Side-chain preferences of an antibody Fv against a helix-turn-helix protein

The target is a helix-turn-helix domain-containing protein from Gammaproteobacteria. Its modelled binding site spans helices and loops, mixing charged side chains with hydrophobic ones.

Target: MELSGFLAAMREREELSLRGLKERAADLDHAYIYRLEKGDRTSPSVDVRQKLAQALRLSEREAQVLELLAEQSVDDALYRLMLTDLRTPWEDMRDAARLSFRGERPTTEEAWMKRIQMIQDL

Starting Fv: VH: EVQLVESGGGLVQPGGSLRLSCAASGFTFKTYNMNWVRQAPGKGLEWVSWIPSLVSAKYYADSVKGRFTISRDNAKNSLSLQMNSLRDEDTAVYYCARPYGKSYYNGMAVWGQGTTVTVSS VL: DIQMTQSPSSVSASVGDRVTITCRASQGIGNYLAWYQQKPGKAPKFLIYAASKLDSGVPSRFSGSGSGTDFTLTISSLQPEDFATYYCLQDSMRLRTFGGGTKVEIK

In silico complex, binder last:
């Protein structure tokens, strides 16, 4: 999952056009948001991320996912867990995403849950 | 007015297949997670399956995993449950249900009237 | 996965009685718990979400409490229309689980 895909999905959920999103959070540059959703720009500022979270009415978990996606992509299976398993602490989800390096990367939700449990045991 | 209407229930033999449908109206279907819940005669509620709106995923109770397939058609405002390899214990009233909010995983606020599936020799 | 243990399985009560129903989760579920009322031949009716928040139009005699593993539904003064079966639901994770139900019967 990329930041671009996440922003597009959340805007669609809110049933907002780009202009509708701009109207909810005055001072958002709607041309810049369009480029973020196309993947032509990355790494929005803290101020832009805060305005997006507000205008898209993100939950706490969704705002945490936004912050991480502004730094890196996330494996699709882990991304699904981040949104669907609200019991697992965010810190463990984030750490799992950041500790993914060379070698085998999990590709299933079950394999990611095992990695998260290893992190929790530390 | 928000409505969910199930259909496709009926009598089927063990090992058979059946496809349930749920027609949704009065809300933006594509933005809501959707659930199937069943209730065997004289028994409690059992969650069966759900399909998120935000991610490409499908989740199942262990009792139906590998036999049932949930799907949605957002263009037709339709939720479906394909049930294969049916067993006597699958006999139930099947409900489709919509959660309270779009971004919240808070319960199942809107229910259909149910459709009855009977698996019998 | 998470098991939901609901008790009692049934209770006999009179109009005006205070009725208390409990659900216990096998693991912590935060406040991701809902309560439902079901009458014979009807679909379940949504009562409470987020452990304690009443759905619109639910009478104030219904209340929910708890977090983590132990949850309670209370009917402060039972009315004739409250004779029904009550269920809890956890939706804190990918798999969802109903409690076994509590039948509230007229004494």
């Amino acid at each position: 999952m990329e930041l671009s895909g996440f922003l597009a999905a959340m805007r669609e959920r809110e049933e907002l056009s780009l202009r509708g999103l701009k109207e909810r959070a005055a001072d958002l540059d709607h041309a810049y948001i369009y480029r973020l959703e196309k993947g032509d720009r990355t790494s929005p500022s803290v101020d832009v991320r805060q305005k997006l979270a507000q205008a898209l009415r993100l939950s706490e978990r969704e705002a945490q996912v936004l912050e991480l996606l502004a730094e890196q992509s996330v494996d699709d299976a882990l991304y699904r867990l981040m949104l669907t398993d609200l019991r697992t602490p965010w810190e463990d989800m984030r750490d799992a995403a950041r500790l993914s390096f060379r070698g085998e990367r999990p590709t299933t939700e079950e394999a990611w849950m095992k990695r998260i449990q290893m992190i929790q045991d530390l | 007015e928000v409505q969910l209407v199930e259909s496709g229930g009926g009598l089927v033999q063990p090992g058979g297949s059946l496809r349930l449908s749920c027609a949704a109206s009065g809300f933006t279907f594509k933005t809501y997670n959707m659930n199937w819940v069943r209730q065997a005669p004289g028994k409690g509620l059992e969650w069966v399956s759900w399909i998120p709106s935000l991610v490409s995923a499908k989740y199942y109770a262990d009792s139906v995993k590998g036999r049932f397939t949930i799907s949605r058609d957002n263009a037709k405002n339709s939720l479906s449950l394909q049930m294969n390899s049916l067993r006597d214990e699958d006999t139930a009233v099947y409900y489709c249900a919509r959660p309270y909010g779009k971004s919240y995983y808070n319960g199942m606020a809107v229910w259909g009237q149910g459709t009855t599936v009977t698996v019998s020799s | 996965d998470i098991q939901m243990t609901q008790s009692p399985s049934s209770v006999s009560a009179s109009v005006g009685d205070r009725v208390t129903i409990t659900c216990r989760a096998s693991q912590g579920i935060g406040n991701y718990l809902a309560w439902y009322q079901q009458k014979p031949g009807k679909a379940p009716k949504f009562l409470i979400y987020a452990a304690s928040k009443l759905d619109s139009g639910v009478p104030s005699r219904f209340s929910g409490s708890g977090s983590g593993t132990d949850f309670t539904l209370t009917i402060s003064s039972l009315q004739p229309e409250d004779f029904a079966t009550y269920y809890c639901l956890q939706d804190s994770m990918r798999l969802r689980t109903f409690g076994g139900g509590t039948k509230v019967e007229i004494k």

Nothing here is measured; structures and binding effects alike are computational predictions. Numbering is sequential along each chain. Binder residues are marked heavy-chain or light-chain, and all others are the target's. Each step mutates the parent sequence, meaning the best design so far, which changes only where stated.

Step 1 combines heavy-chain K to N at position 102 and S to K at position 103. The lysine lies against R13, hydrogen-bonds to its backbone and salt-bridges E15; the serine grazes R13 and E62. Carrying both mutations, the binder is predicted to bind worse than the parent sequence. No reliable pose emerges. Losing the salt bridge may matter, but neither mutation is isolated.

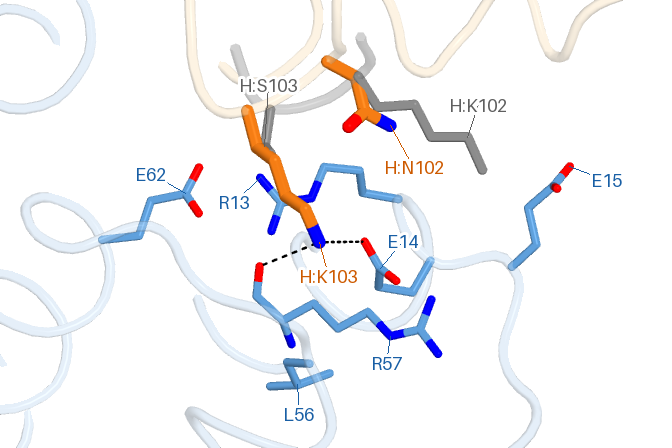
Heavy-chain K102N and S103K near target R13, E15 and E62, with old side chains gray, new ones orange and target residues blue. Only one of the repeated predictions is pictured each time, with dashes for its possible hydrogen bonds; the discussion ignores those that don't recur across predictions.

Step 2 pairs heavy-chain S to Y at position 103, beside R13 and E62, with light-chain R to H at position 94. The arginine contacts L81, T84 and E109, shares a backbone hydrogen bond with T84 and salt-bridges E109 and E110. Compared with the parent sequence, this variant loses predicted affinity. Its placement is uncertain, though a mostly neutral histidine probably suits those glutamates poorly. The tyrosine could also contribute.

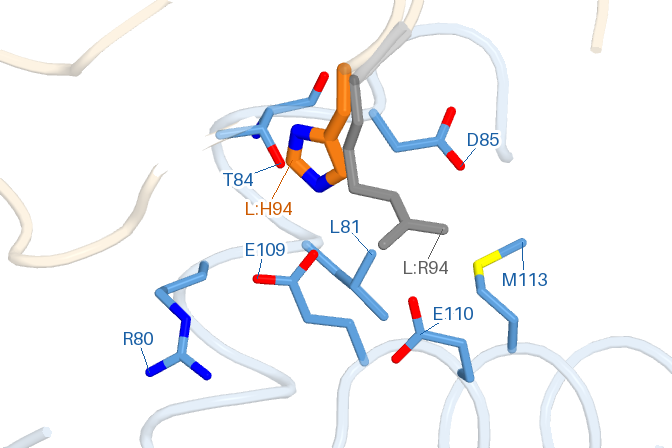
Light-chain R94H overlaid on the parent pose, near target T84, E109 and E110.

Step 3 is heavy-chain V to I at position 55, where valine rests against Y79 and R80. With isoleucine installed, the Fv is expected to be a superior binder and becomes the parent sequence. Isoleucine contacts R80, perhaps fitting its aliphatic stem better, although no added contact explains the gain.

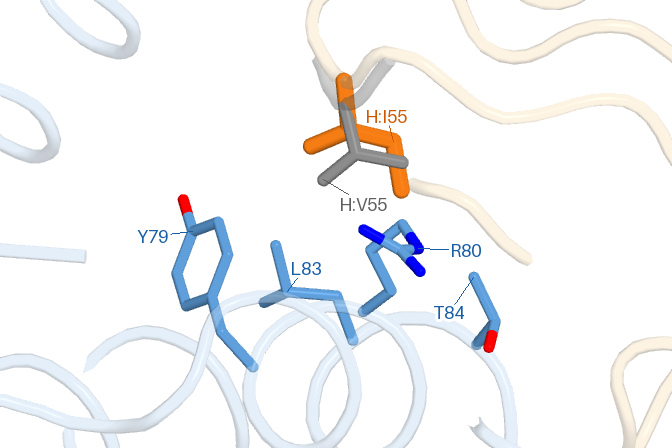
Heavy-chain V55I beside target Y79 and R80.

Step 4 is heavy-chain Y to W at position 104, which leans on L83. The bottom line is poorer predicted binding. Tryptophan keeps L83, reaches T84 and hydrogen-bonds to E62, but light-chain R94 loses its packing against E109. The larger ring may buy local contacts at the expense of fit elsewhere.

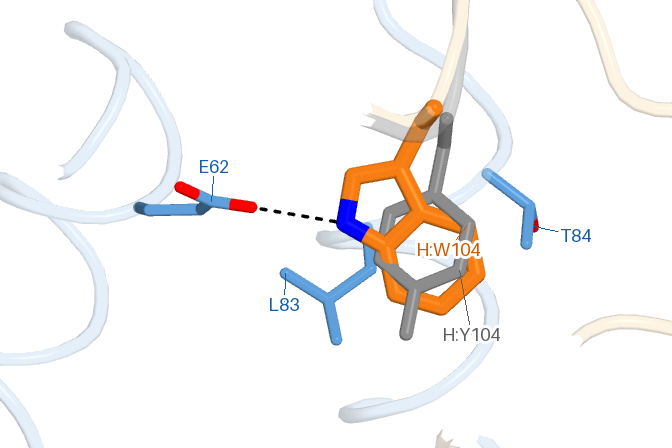
Heavy-chain Y104W with target E62, L83 and T84.

Step 5 is heavy-chain S to W at position 56, which only brushes R80. The computed effect on target engagement is a large reduction. There is no trustworthy pose, but this loop may lack room for an indole.

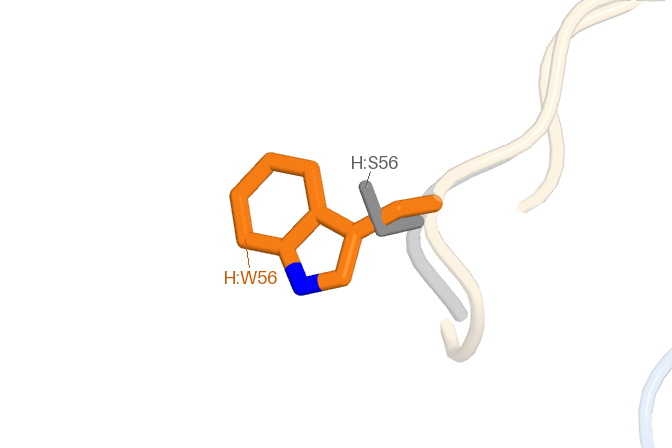
Heavy-chain S56W, with no target residue close enough to draw.

Step 6 makes heavy-chain L to R at position 54 and I to Y at position 55. Leucine touches A9 and R13, and isoleucine touches R80. Carrying the pair, the Fv is predicted to bind far worse than the parent sequence. The geometry is unresolved; repulsion from R13 or crowding by the tyrosine could be responsible.

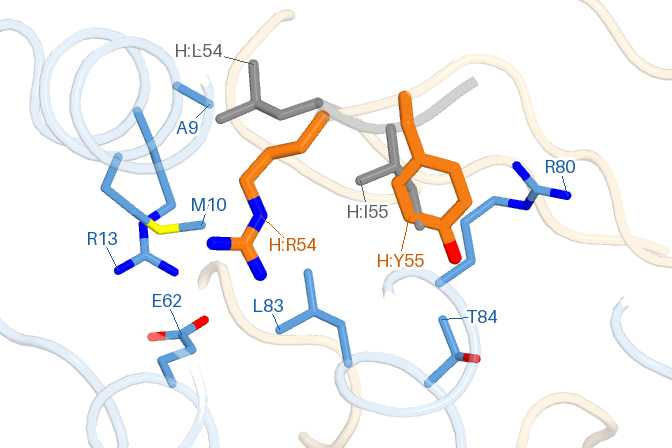
Heavy-chain L54R and I55Y overlaid on the parent pose, near target A9, R13 and R80.

Step 7 is heavy-chain K to Y at position 102, the partner of R13 and E15. Relative to the parent sequence, modelled affinity drops sharply. No dependable contacts can be assigned. Like asparagine earlier, tyrosine cannot salt-bridge E15, suggesting that the positive charge matters.

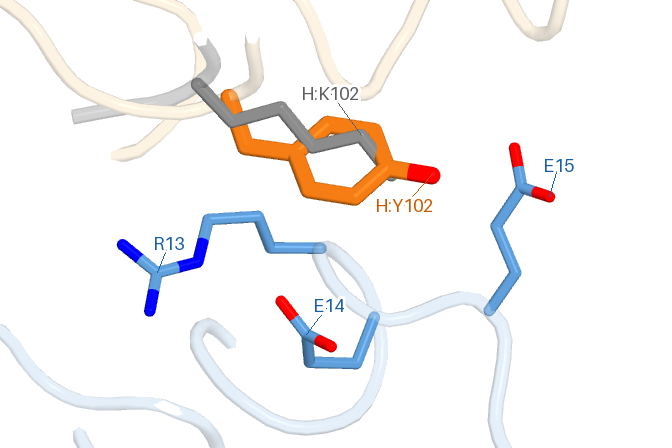
Heavy-chain K102Y near target R13, E14 and E15.

Step 8 is light-chain S to M at position 92, whose backbone hydrogen-bonds to those of L86 and R87. With methionine installed, the Fv is expected to be a far inferior binder. It has no settled pose. Backbone pairing needs a close approach, which a longer side chain may obstruct.

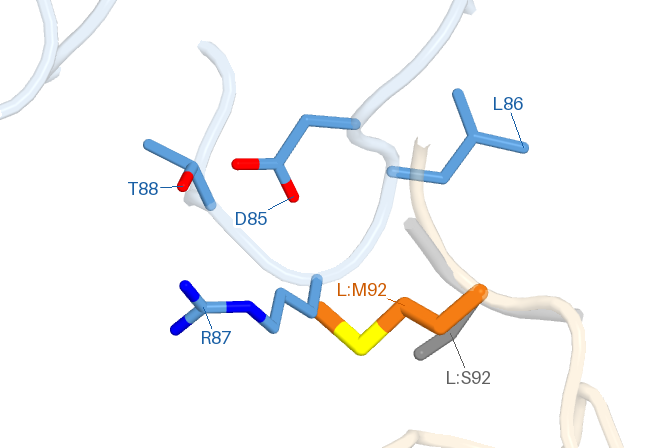
Light-chain S92M overlaid on the parent pose, beside target L86 and R87.

Step 9 is heavy-chain T to W at position 31, which sits against R13 and E15. The upshot is much poorer predicted binding. The complex cannot be placed reliably; tryptophan is plausibly too bulky for the space threonine occupies.

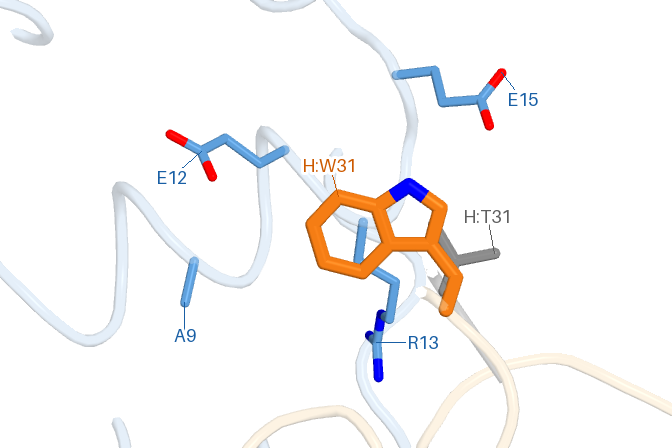
Heavy-chain T31W near target E12, R13 and E15.

Step 10 is light-chain R to N at position 94, replacing the arginine that engages L81, T84, E109 and E110. Computed target engagement is greatly reduced. The new contacts are unclear, but short, neutral asparagine cannot replace the salt bridges, a likely cost.

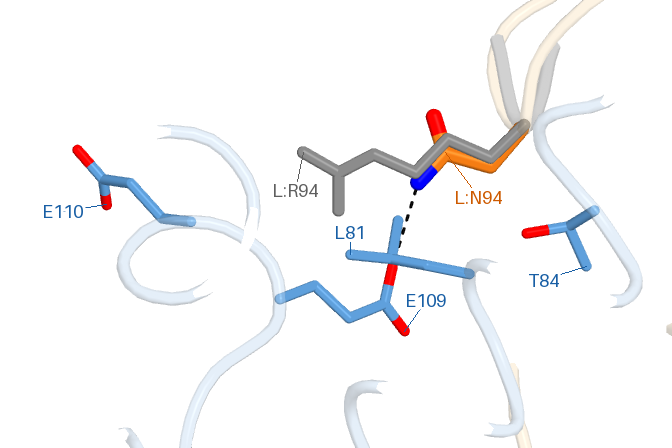
Light-chain R94N with target L81, T84, E109 and E110.

Step 11 combines heavy-chain S to D at position 56 with light-chain M to Y at position 93. Serine skims R80, and methionine lies against R87. Carrying both, the Fv is predicted to bind better and becomes the parent sequence. Tyrosine covers D85 and R87, aspartate still hardly reaches R80, and light-chain R94 stops packing against E109. Broader ring contact or attraction to R80 could help; the credit cannot be divided.

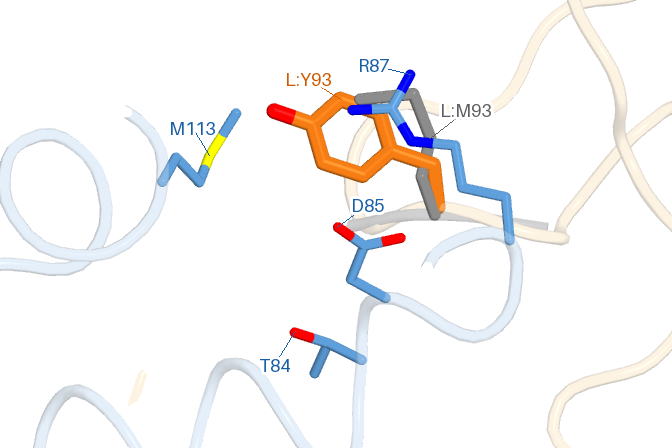
Light-chain M93Y beside target D85 and R87.

Step 12 is heavy-chain I to K at position 55, now resting on Y79 and R80. Against the parent sequence, this variant shows a large loss of predicted affinity. No credible pose results, but lysine presumably trades useful hydrophobic contact for repulsion from R80.

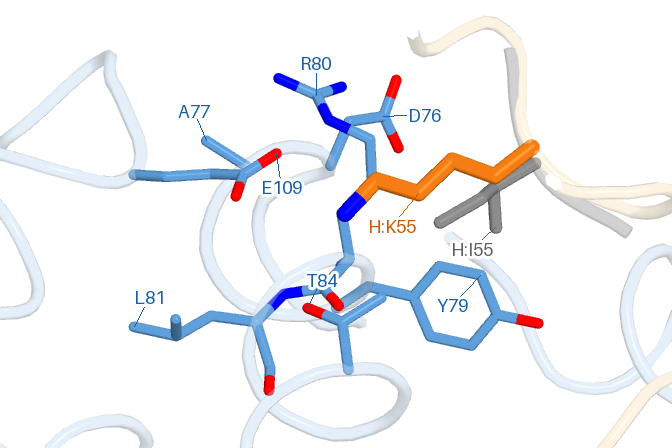
Heavy-chain I55K overlaid on the parent pose, near target Y79 and R80.

Step 13 is light-chain S to D at position 92, the backbone partner of L86 and R87. With aspartate installed, the Fv is expected to be an inferior binder. The L86 bond survives, the R87 bond gives way to packing, and light-chain R94 gains contact with L81. As with methionine, outgrowing serine may disturb the fit.

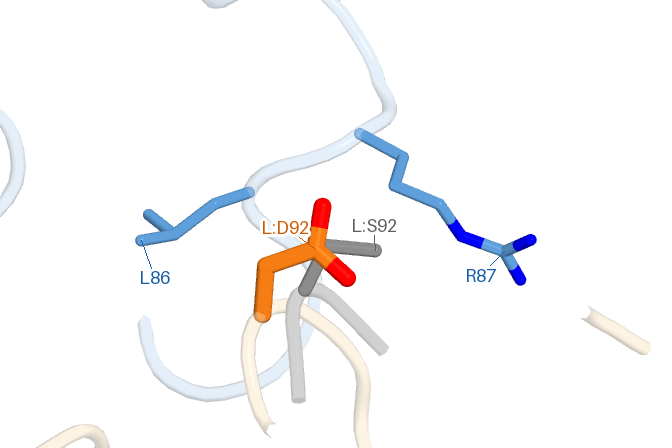
Light-chain S92D with target L86 and R87.

Step 14 is heavy-chain T to K at position 31, which touches R13. The bottom line is far poorer modelled binding. The pose is undetermined, but lysine and tryptophan together suggest a size limit, with charge beside R13 a possible extra penalty.

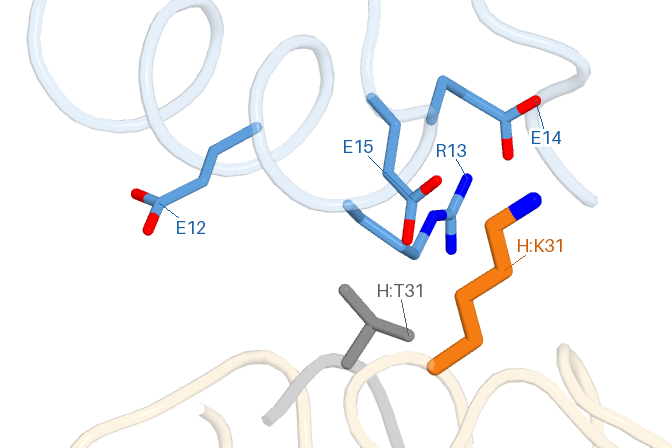
Heavy-chain T31K near target E12, R13 and E15.

Step 15 repeats heavy-chain T to K at position 31, against R13, and adds light-chain R to K at position 94, which bonds to T84, E109 and E110. Predicted engagement is again greatly reduced, with no reliable pose. The heavy-chain mutation does that alone, so little follows about the light-chain lysine.

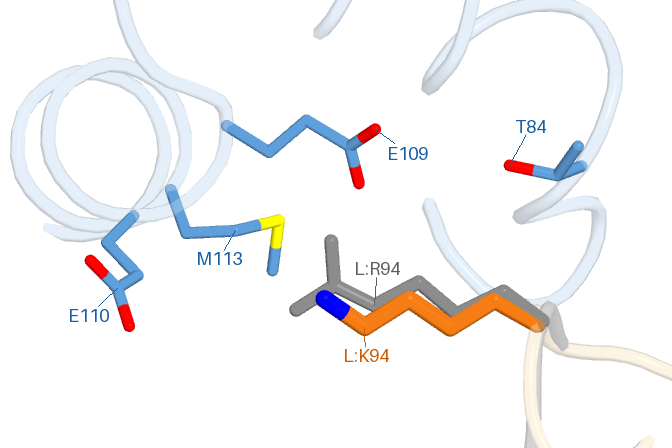
Light-chain R94K near target T84, E109 and E110.

Step 16 is heavy-chain Y to N at position 105, which in this parent merely grazes L83. Carrying asparagine, the Fv is predicted to bind better and becomes the parent sequence. Asparagine settles against L86. Elsewhere, heavy-chain L54 gains packing with E12, heavy-chain Y104 with T84 and light-chain R94 with E109, while light-chain S92 loses its R87 backbone bond. Removing an underused ring may let the interface reseat.

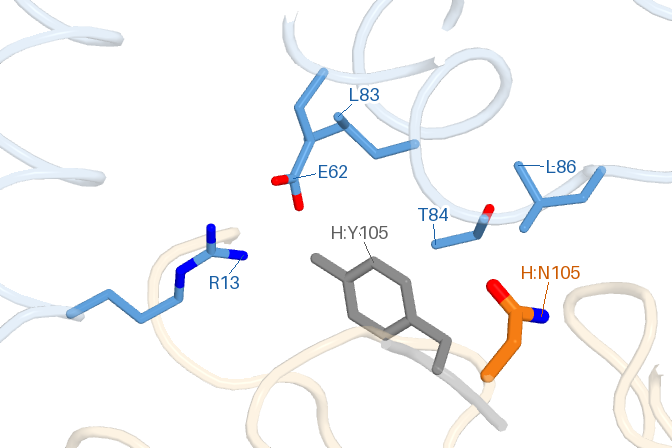
Heavy-chain Y105N with target L83, T84 and L86.

Step 17 is heavy-chain L to F at position 54, which contacts A9, E12 and R13. Compared with the parent sequence, the variant gains predicted affinity, and the mutation is kept. Phenylalanine touches the same residues, and the heavy-chain K102 backbone gains a hydrogen bond to R13. A flat ring may cover this helix face more fully.

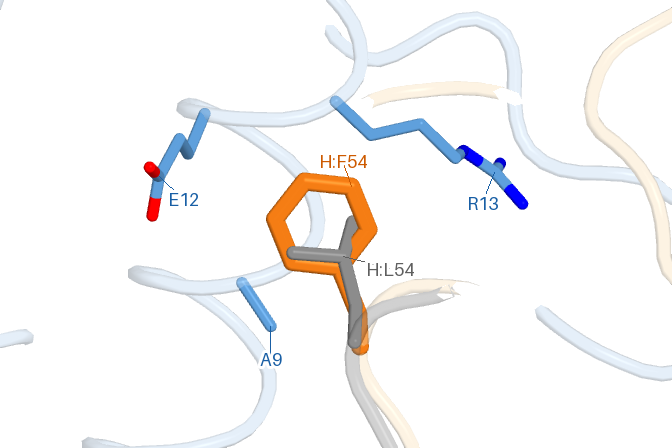
Heavy-chain L54F against target A9, E12 and R13.

The best design overall carries heavy-chain F54, I55, D56 and N105 plus light-chain Y93. It is predicted to bind far better than the start, with a confidently modelled interface.

Final Fv: VH: EVQLVESGGGLVQPGGSLRLSCAASGFTFKTYNMNWVRQAPGKGLEWVSWIPSFIDAKYYADSVKGRFTISRDNAKNSLSLQMNSLRDEDTAVYYCARPYGKSYNNGMAVWGQGTTVTVSS VL: DIQMTQSPSSVSASVGDRVTITCRASQGIGNYLAWYQQKPGKAPKFLIYAASKLDSGVPSRFSGSGSGTDFTLTISSLQPEDFATYYCLQDSYRLRTFGGGTKVEIK

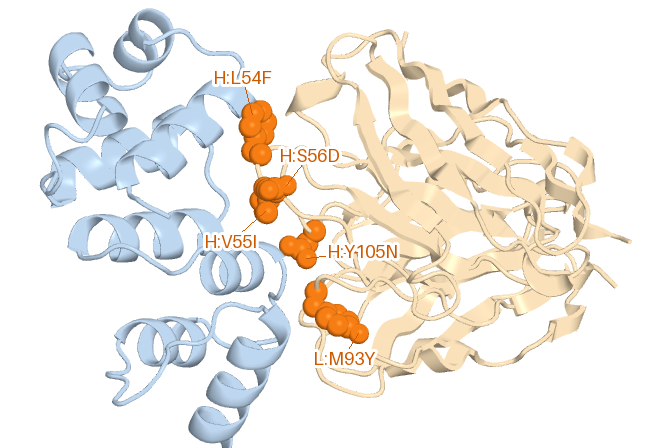
The whole final complex, target pale blue and binder pale orange, with side chains that differ from the start as orange spheres.

For this target, the predictions favor positive charges facing its glutamates: heavy-chain K102 at E15 and light-chain R94 at E109. Against its arginines they favor hydrophobic surfaces, with heavy-chain F54 at R13, heavy-chain I55 at R80 and possibly light-chain Y93 at R87, which is tested only alongside heavy-chain D56. Compact polar residues are preferred at heavy-chain positions 31 and 105 and light-chain position 92. Heavy-chain T28, K30, W50 and Y59 and light-chain Q27 and Y32 also make contacts, but are never varied.

The predictions disfavor neutralizing either charged anchor, placing positive side chains at heavy-chain positions 31 or 55, enlarging light-chain S92, and putting tryptophan at heavy-chain positions 31, 56 or 104.